The target is a type II toxin-antitoxin system HicB family antitoxin from Chloroflexota.

Target sequence: MTMESVMLTARVSWDSDHFVAKVDQLPLECDGESLEEAQDQLIQMMRSWIEENDGTDTLEELLADAGFPDVAEDTELQLEFVDEPGVAE

Starting minibinder sequence: SPPFTVFKVSPGVYRVTYYFRVGGRWIVVTKYIRADPKYSDKAVLEYLYYESKVKYEEKEKNQ

All structures here are computer models, and every effect on binding is predicted from them rather than measured.

## Mutant 1: V29S

Val29, on the binder's third strand, rests against target Ile43 and Phe81. Placed in the starting design, V29S shifts predicted binding unfavorably. Serine still touches Ile43 but loses Phe81, probably because it is too small and polar for this hydrophobic patch. The starting design remains the running best.

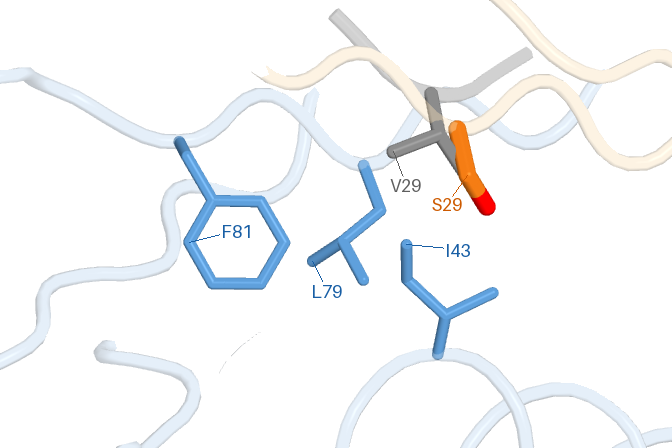
V29S beside target Ile43, Leu79 and Phe81, with the old side chain gray, the new one orange and target residues blue. Each close-up shows one of several predicted models, with close polar atoms joined by dashes; some don't hold up in repeat predictions, and the text doesn't count them.

## Mutant 2: I27L

On the same strand, binder Ile27 contacts target Ile50. The modelled grip of the I27L variant tightens. Leucine keeps that contact and also reaches target Met46 and Leu77. The two side chains are isomers, so the gain likely comes from shape: leucine branches farther from the backbone. I27L is carried forward.

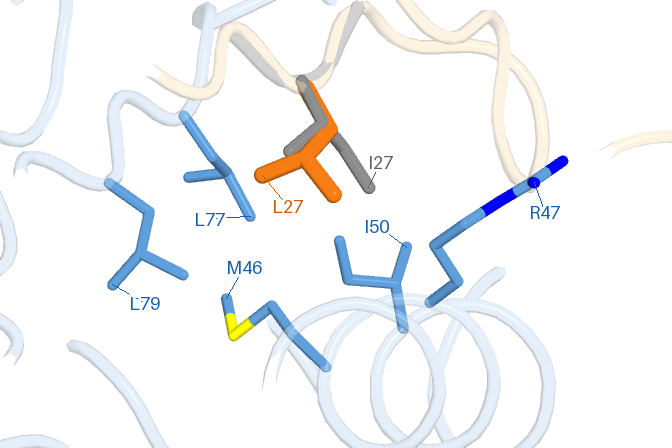
I27L with target Met46, Ile50 and Leu77.

## Mutant 3: E51N

Glu51, on the binder's helix, lies near another negative charge, target Glu36. E51N likely leaves complex formation about the same in the model. Asparagine hydrogen-bonds to Glu36, but losses elsewhere, including a salt bridge from binder Lys59 to target Asp40, may offset the relief from repulsion. Glu51 stays.

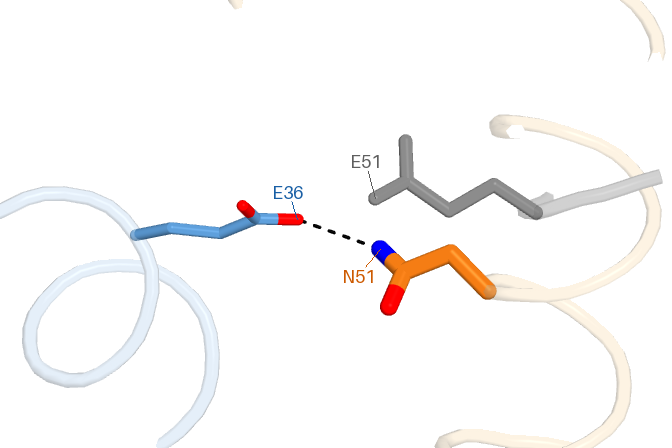
E51N next to target Glu36.

## Mutant 4: T30A/R34Y

Binder Thr30 pairs its backbone with target Leu79 and Phe81 and touches Glu80, while binder Arg34, farther along the strand, has no consistent partner. In the running best, T30A/R34Y leaves predicted binding about where it was. Alanine preserves threonine's contacts, and tyrosine meets target Pro85. Backbone hydrogen bonds need no particular side chain, which may explain the tolerance at position 30. Neither replacement is kept.

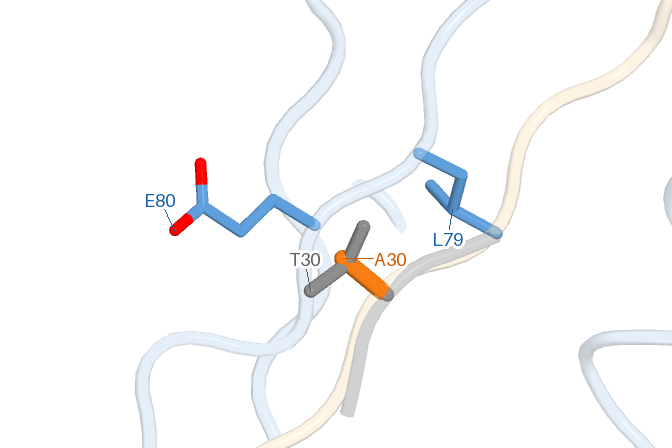
T30A alongside target Leu79 and Glu80.

## Mutant 5: W26F/V29W

Binder Trp26 pairs its backbone with target Leu77, and binder Val29 sits against target Ile43 and Phe81. The predicted grip of the W26F/V29W variant loosens greatly. Phe26 keeps the pairing and Trp29 adds target Leu79, but binder Phe20, Lys31 and Lys55 each lose contact with a partner. A bulky ring at 29 may wedge the surfaces apart, though the two replacements are not tested separately. Both are dropped.

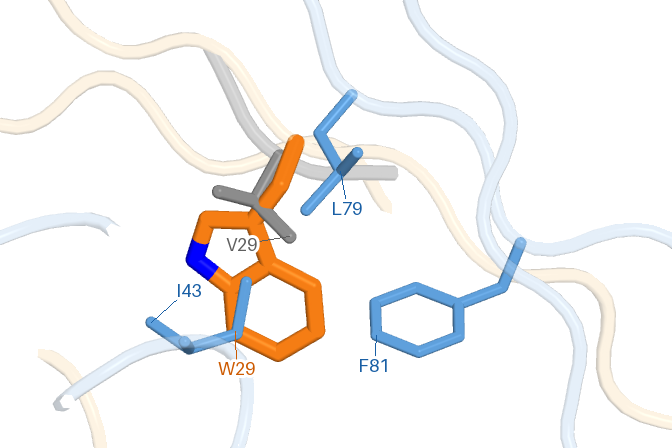
V29W with target Ile43, Leu79 and Phe81.

## Mutant 6: R25W

Arg25, early in the binder's third strand, forms salt bridges with target Asp54 and Glu60 and hydrogen-bonds to the target backbone at Ala72, Glu73 and Thr75. R25W is predicted to leave complex formation essentially unaffected. Tryptophan hydrogen-bonds to Asp54 and lies across a target surface that includes Ile50, Leu59, Val71 and Leu77. Broader packing plausibly compensates for the lost polar bonds. Arg25 stays.

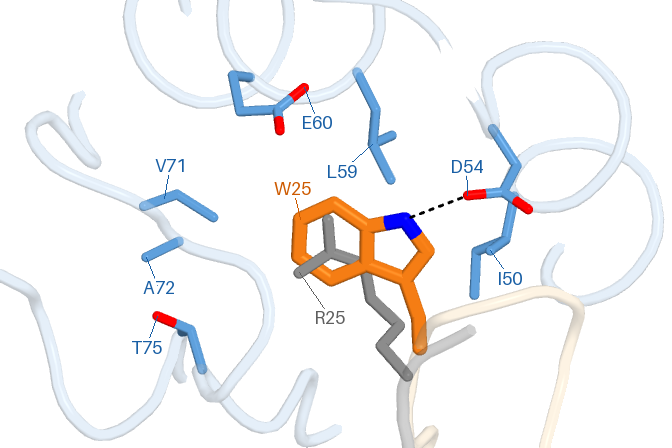
R25W among target Ile50, Asp54, Leu59, Glu60 and Val71.

## Mutant 7: L27K

Binder Leu27 nestles among target Met46, Ile50 and Leu77. L27K, placed in the running best, causes a large unfavorable shift in predicted binding. The model finds no reliable bound arrangement, so new contacts cannot be assigned. The likely cost is burying a charge among hydrophobic side chains. Leucine is retained.

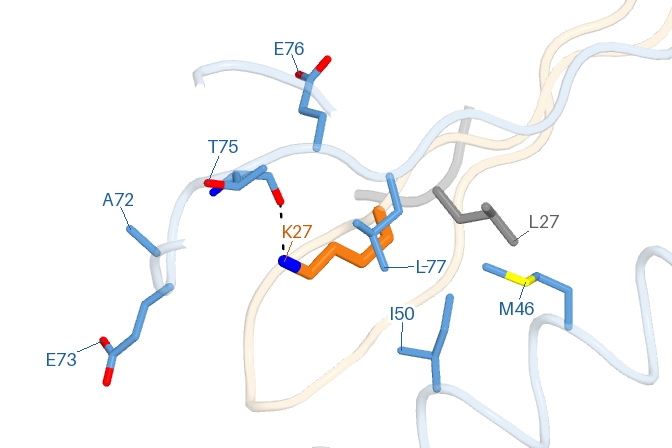
L27K with target Met46, Ile50 and Leu77.

## Mutant 8: Y19N/V54R

Neither Tyr19, on the binder's second strand, nor Val54, on its helix, touches the target consistently. The computed grip of the Y19N/V54R variant tightens. The new residues make no lasting target contact either, so the contacts do not explain the gain, and neither replacement can be credited alone. Both enter the running best.

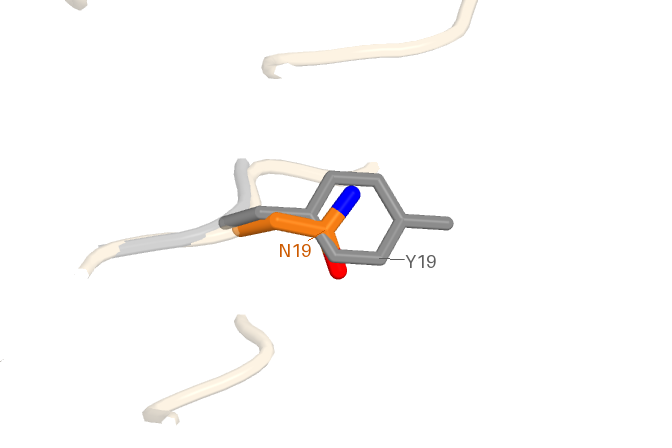
Y19N, with no target residue near enough to draw.

## Mutant 9: F20S/Y32R

Phe20, on the binder's second strand, leans on target Arg47, and Tyr32, on its third, touches and hydrogen-bonds to target Glu80. F20S/Y32R is predicted to strongly disfavor complex formation. Ser20 hydrogen-bonds to Arg47 and Arg32 forms a salt bridge with Glu80, while binder Glu60 loses its bridge to Arg47. The new polar bonds compete with water and may not repay the lost aromatic packing. Either replacement could be responsible, and both are discarded.

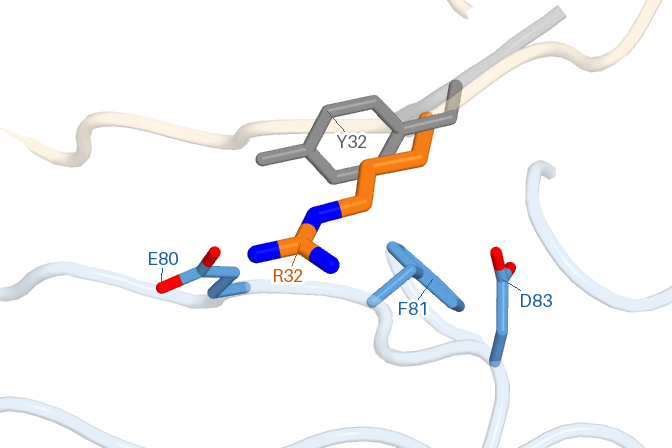
Y32R near target Glu80, Phe81 and Asp83.

## Mutant 10: K59Y

Lys59, on the binder's helix, touches target Ile43 and makes a backbone hydrogen bond to target Arg47. Placed in the running best, K59Y shifts predicted binding favorably. Tyrosine keeps these contacts while also packing against and hydrogen-bonding to target Asp40, and binder Gln63 gains a hydrogen bond to Arg47. The ring probably covers the target helix better than flexible lysine does. K59Y is carried forward.

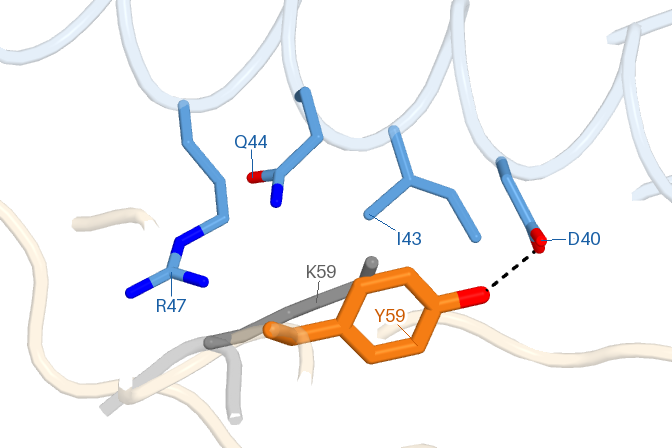
K59Y facing target Asp40, Ile43, Gln44 and Arg47.

## Mutant 11: V29I

Binder Val29 still lies against target Ile43 and Phe81. The modelled grip of the V29I variant neither tightens nor loosens appreciably. Isoleucine also reaches target Leu79. Taken with the serine and tryptophan mutants, this suggests a site suited to a modest hydrophobic side chain, with valine already sufficient. Val29 stays.

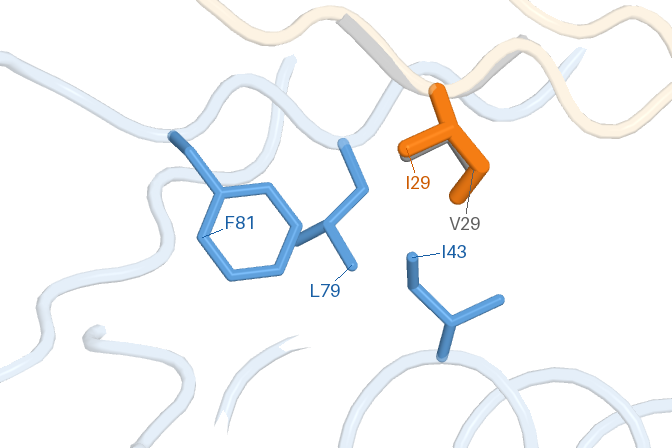
V29I beside target Ile43, Leu79 and Phe81.

## Mutant 12: K31Q

Lys31, on the binder's third strand, rests on target Phe81. K31Q is expected to have little effect on complex formation. Glutamine keeps that contact and hydrogen-bonds to target Gln39, a bond that may merely replace one with water. It is not adopted.

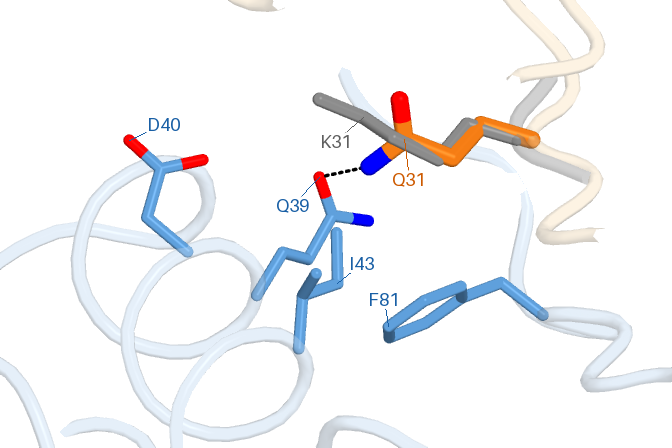
K31Q with target Gln39 and Phe81.

## Mutant 13: V28Y/N62Q

Binder Val28 pairs its backbone with target Leu77 and Leu79 and touches target Glu76 and Gln78. Asn62, on the binder's helix, only grazes target Gln44. In the running best, V28Y/N62Q leaves predicted binding much as it was. Tyr28 reproduces valine's contacts, and Gln62 hydrogen-bonds to Gln44. The larger ring finds no new partner, which may be why the pair adds little. Neither is kept.

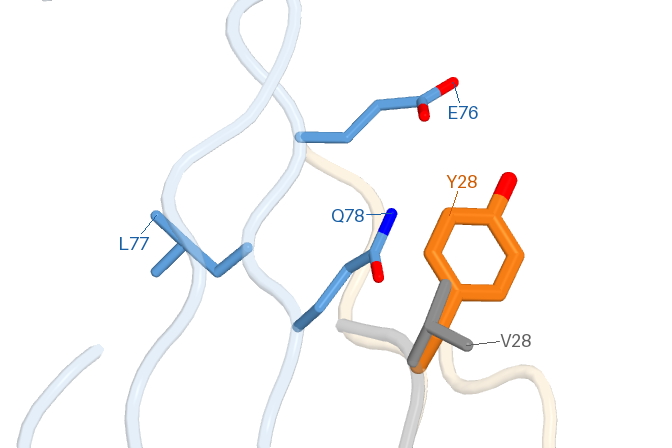
V28Y along target Glu76, Leu77 and Gln78.

## Mutant 14: V28N/T30R

Binder Val28 and Thr30 both pair with the target strand, valine touching its Glu76 and Gln78 and threonine its Glu80. The predicted grip of the V28N/T30R variant holds about steady. Asn28 loses Glu76 and Arg30 gains a hydrogen bond to Gln78. The backbone pairing survives and probably matters more than either side chain. The running best is unchanged.

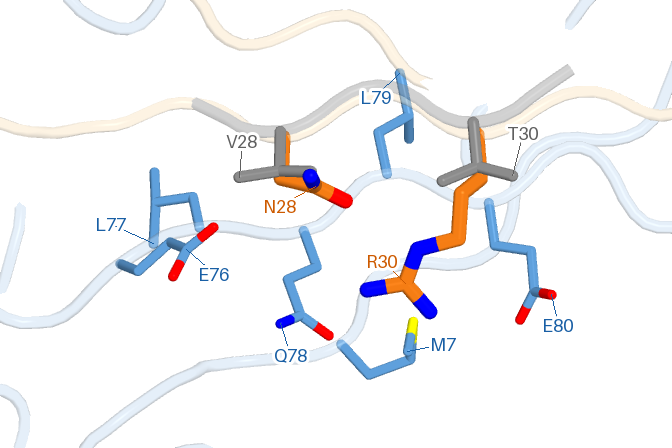
V28N/T30R opposite target Glu76 through Glu80.

## Mutant 15: E58D

Glu58, on the binder's helix, just brushes target Gln44. E58D likely leaves complex formation unaffected in the model. The shorter aspartate has no regular target partner, and there was apparently little to lose. Glu58 stays.

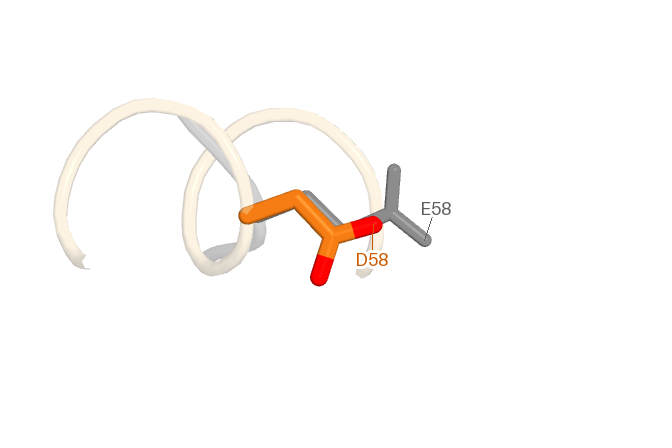
E58D, with no target residue close enough to show.

## Mutant 16: V28R/E51D

Binder Val28 touches target Glu76 and Gln78, while binder Glu51 sits near target Glu36. Added to the running best, V28R/E51D leaves computed binding about where it was. Arg28 keeps the backbone pairing and forms a salt bridge with Glu76, and Asp51 still faces a like charge. The bridge may be too exposed to water to contribute much. Neither replacement is kept.

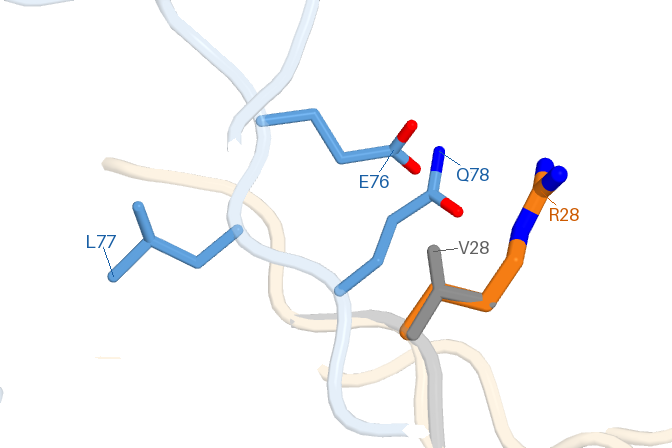
V28R beside target Glu76, Leu77 and Gln78.

## Mutant 17: Y59F/N62D

Binder Tyr59 covers target Asp40 and Ile43, hydrogen-bonding to the former, and binder Asn62 lightly touches target Gln44. The modelled grip of the Y59F/N62D variant is essentially unchanged. Phenylalanine keeps the packing without the bond to Asp40, and Asp62 has no stable contact. This suggests that the ring matters more than the hydroxyl, although Y59F is not tested alone. Tyr59 and Asn62 remain.

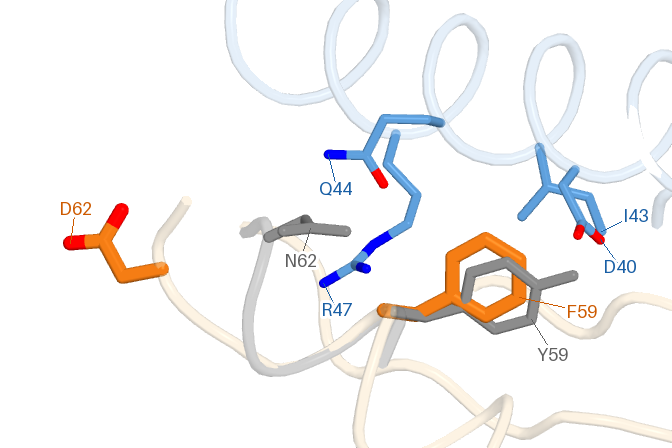
Y59F/N62D with target Asp40, Ile43, Gln44 and Arg47.

## Mutant 18: T30R/R34Q

Binder Thr30 pairs with the target strand and touches its Glu80, while binder Arg34 now rests on target Val87. T30R/R34Q is predicted to make little difference to complex formation. Arg30 hydrogen-bonds to target Gln78 and forms a salt bridge with Glu80. Gln34 touches target Pro85 and pairs its backbone with target Gly86 and Ala88. Ordering this possibly flexible tail may cost as much as the contacts return. Neither replacement is kept.

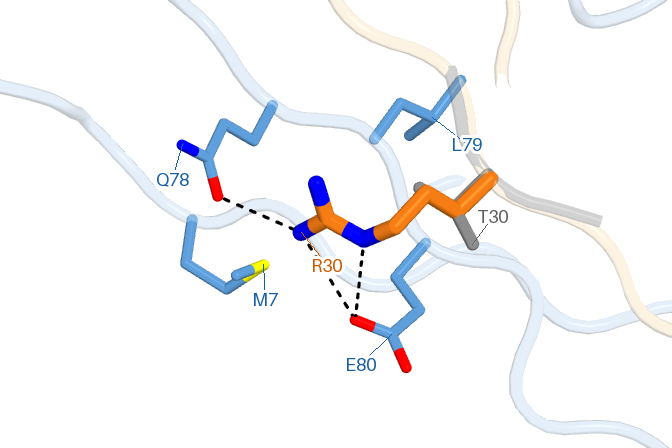
T30R near target Gln78, Leu79 and Glu80.

## The overall best

The best design carries Y19N/I27L/V54R/K59Y, and its predicted binding is far better than that of the starting design.

Final sequence: SPPFTVFKVSPGVYRVTYNFRVGGRWLVVTKYIRADPKYSDKAVLEYLYYESKRKYEEYEKNQ

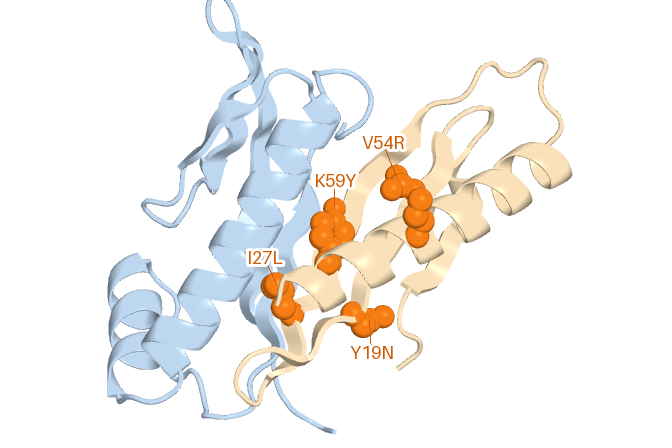
The final complex, with the target pale blue, the binder pale orange and side chains that differ from the start as orange spheres.

## What this target wants

The predictions favor a binder strand whose backbone at positions 26, 28 and 30 pairs with target Leu77, Leu79 and Phe81. Side chains at 28 and 30 can vary widely, but those facing the target's hydrophobic patch are more constrained. Binder position 27 does best with leucine, and 29 with valine or isoleucine.

Around this core, the models favor an aromatic ring at binder position 59, against target Asp40 and Ile43. Binder position 25 accepts either arginine's polar network or tryptophan's broad packing. Binder Asn19 and Arg54 are favored as a pair, for reasons the contacts do not reveal.

The predictions argue against a charge at binder position 27, a small polar residue at 29 and probably a very bulky one there, and against giving up the rings at 20 and 32 together. Extra hydrogen bonds and salt bridges at the rim bring little on their own, so the models favor securing well-fitted hydrophobic and aromatic packing first.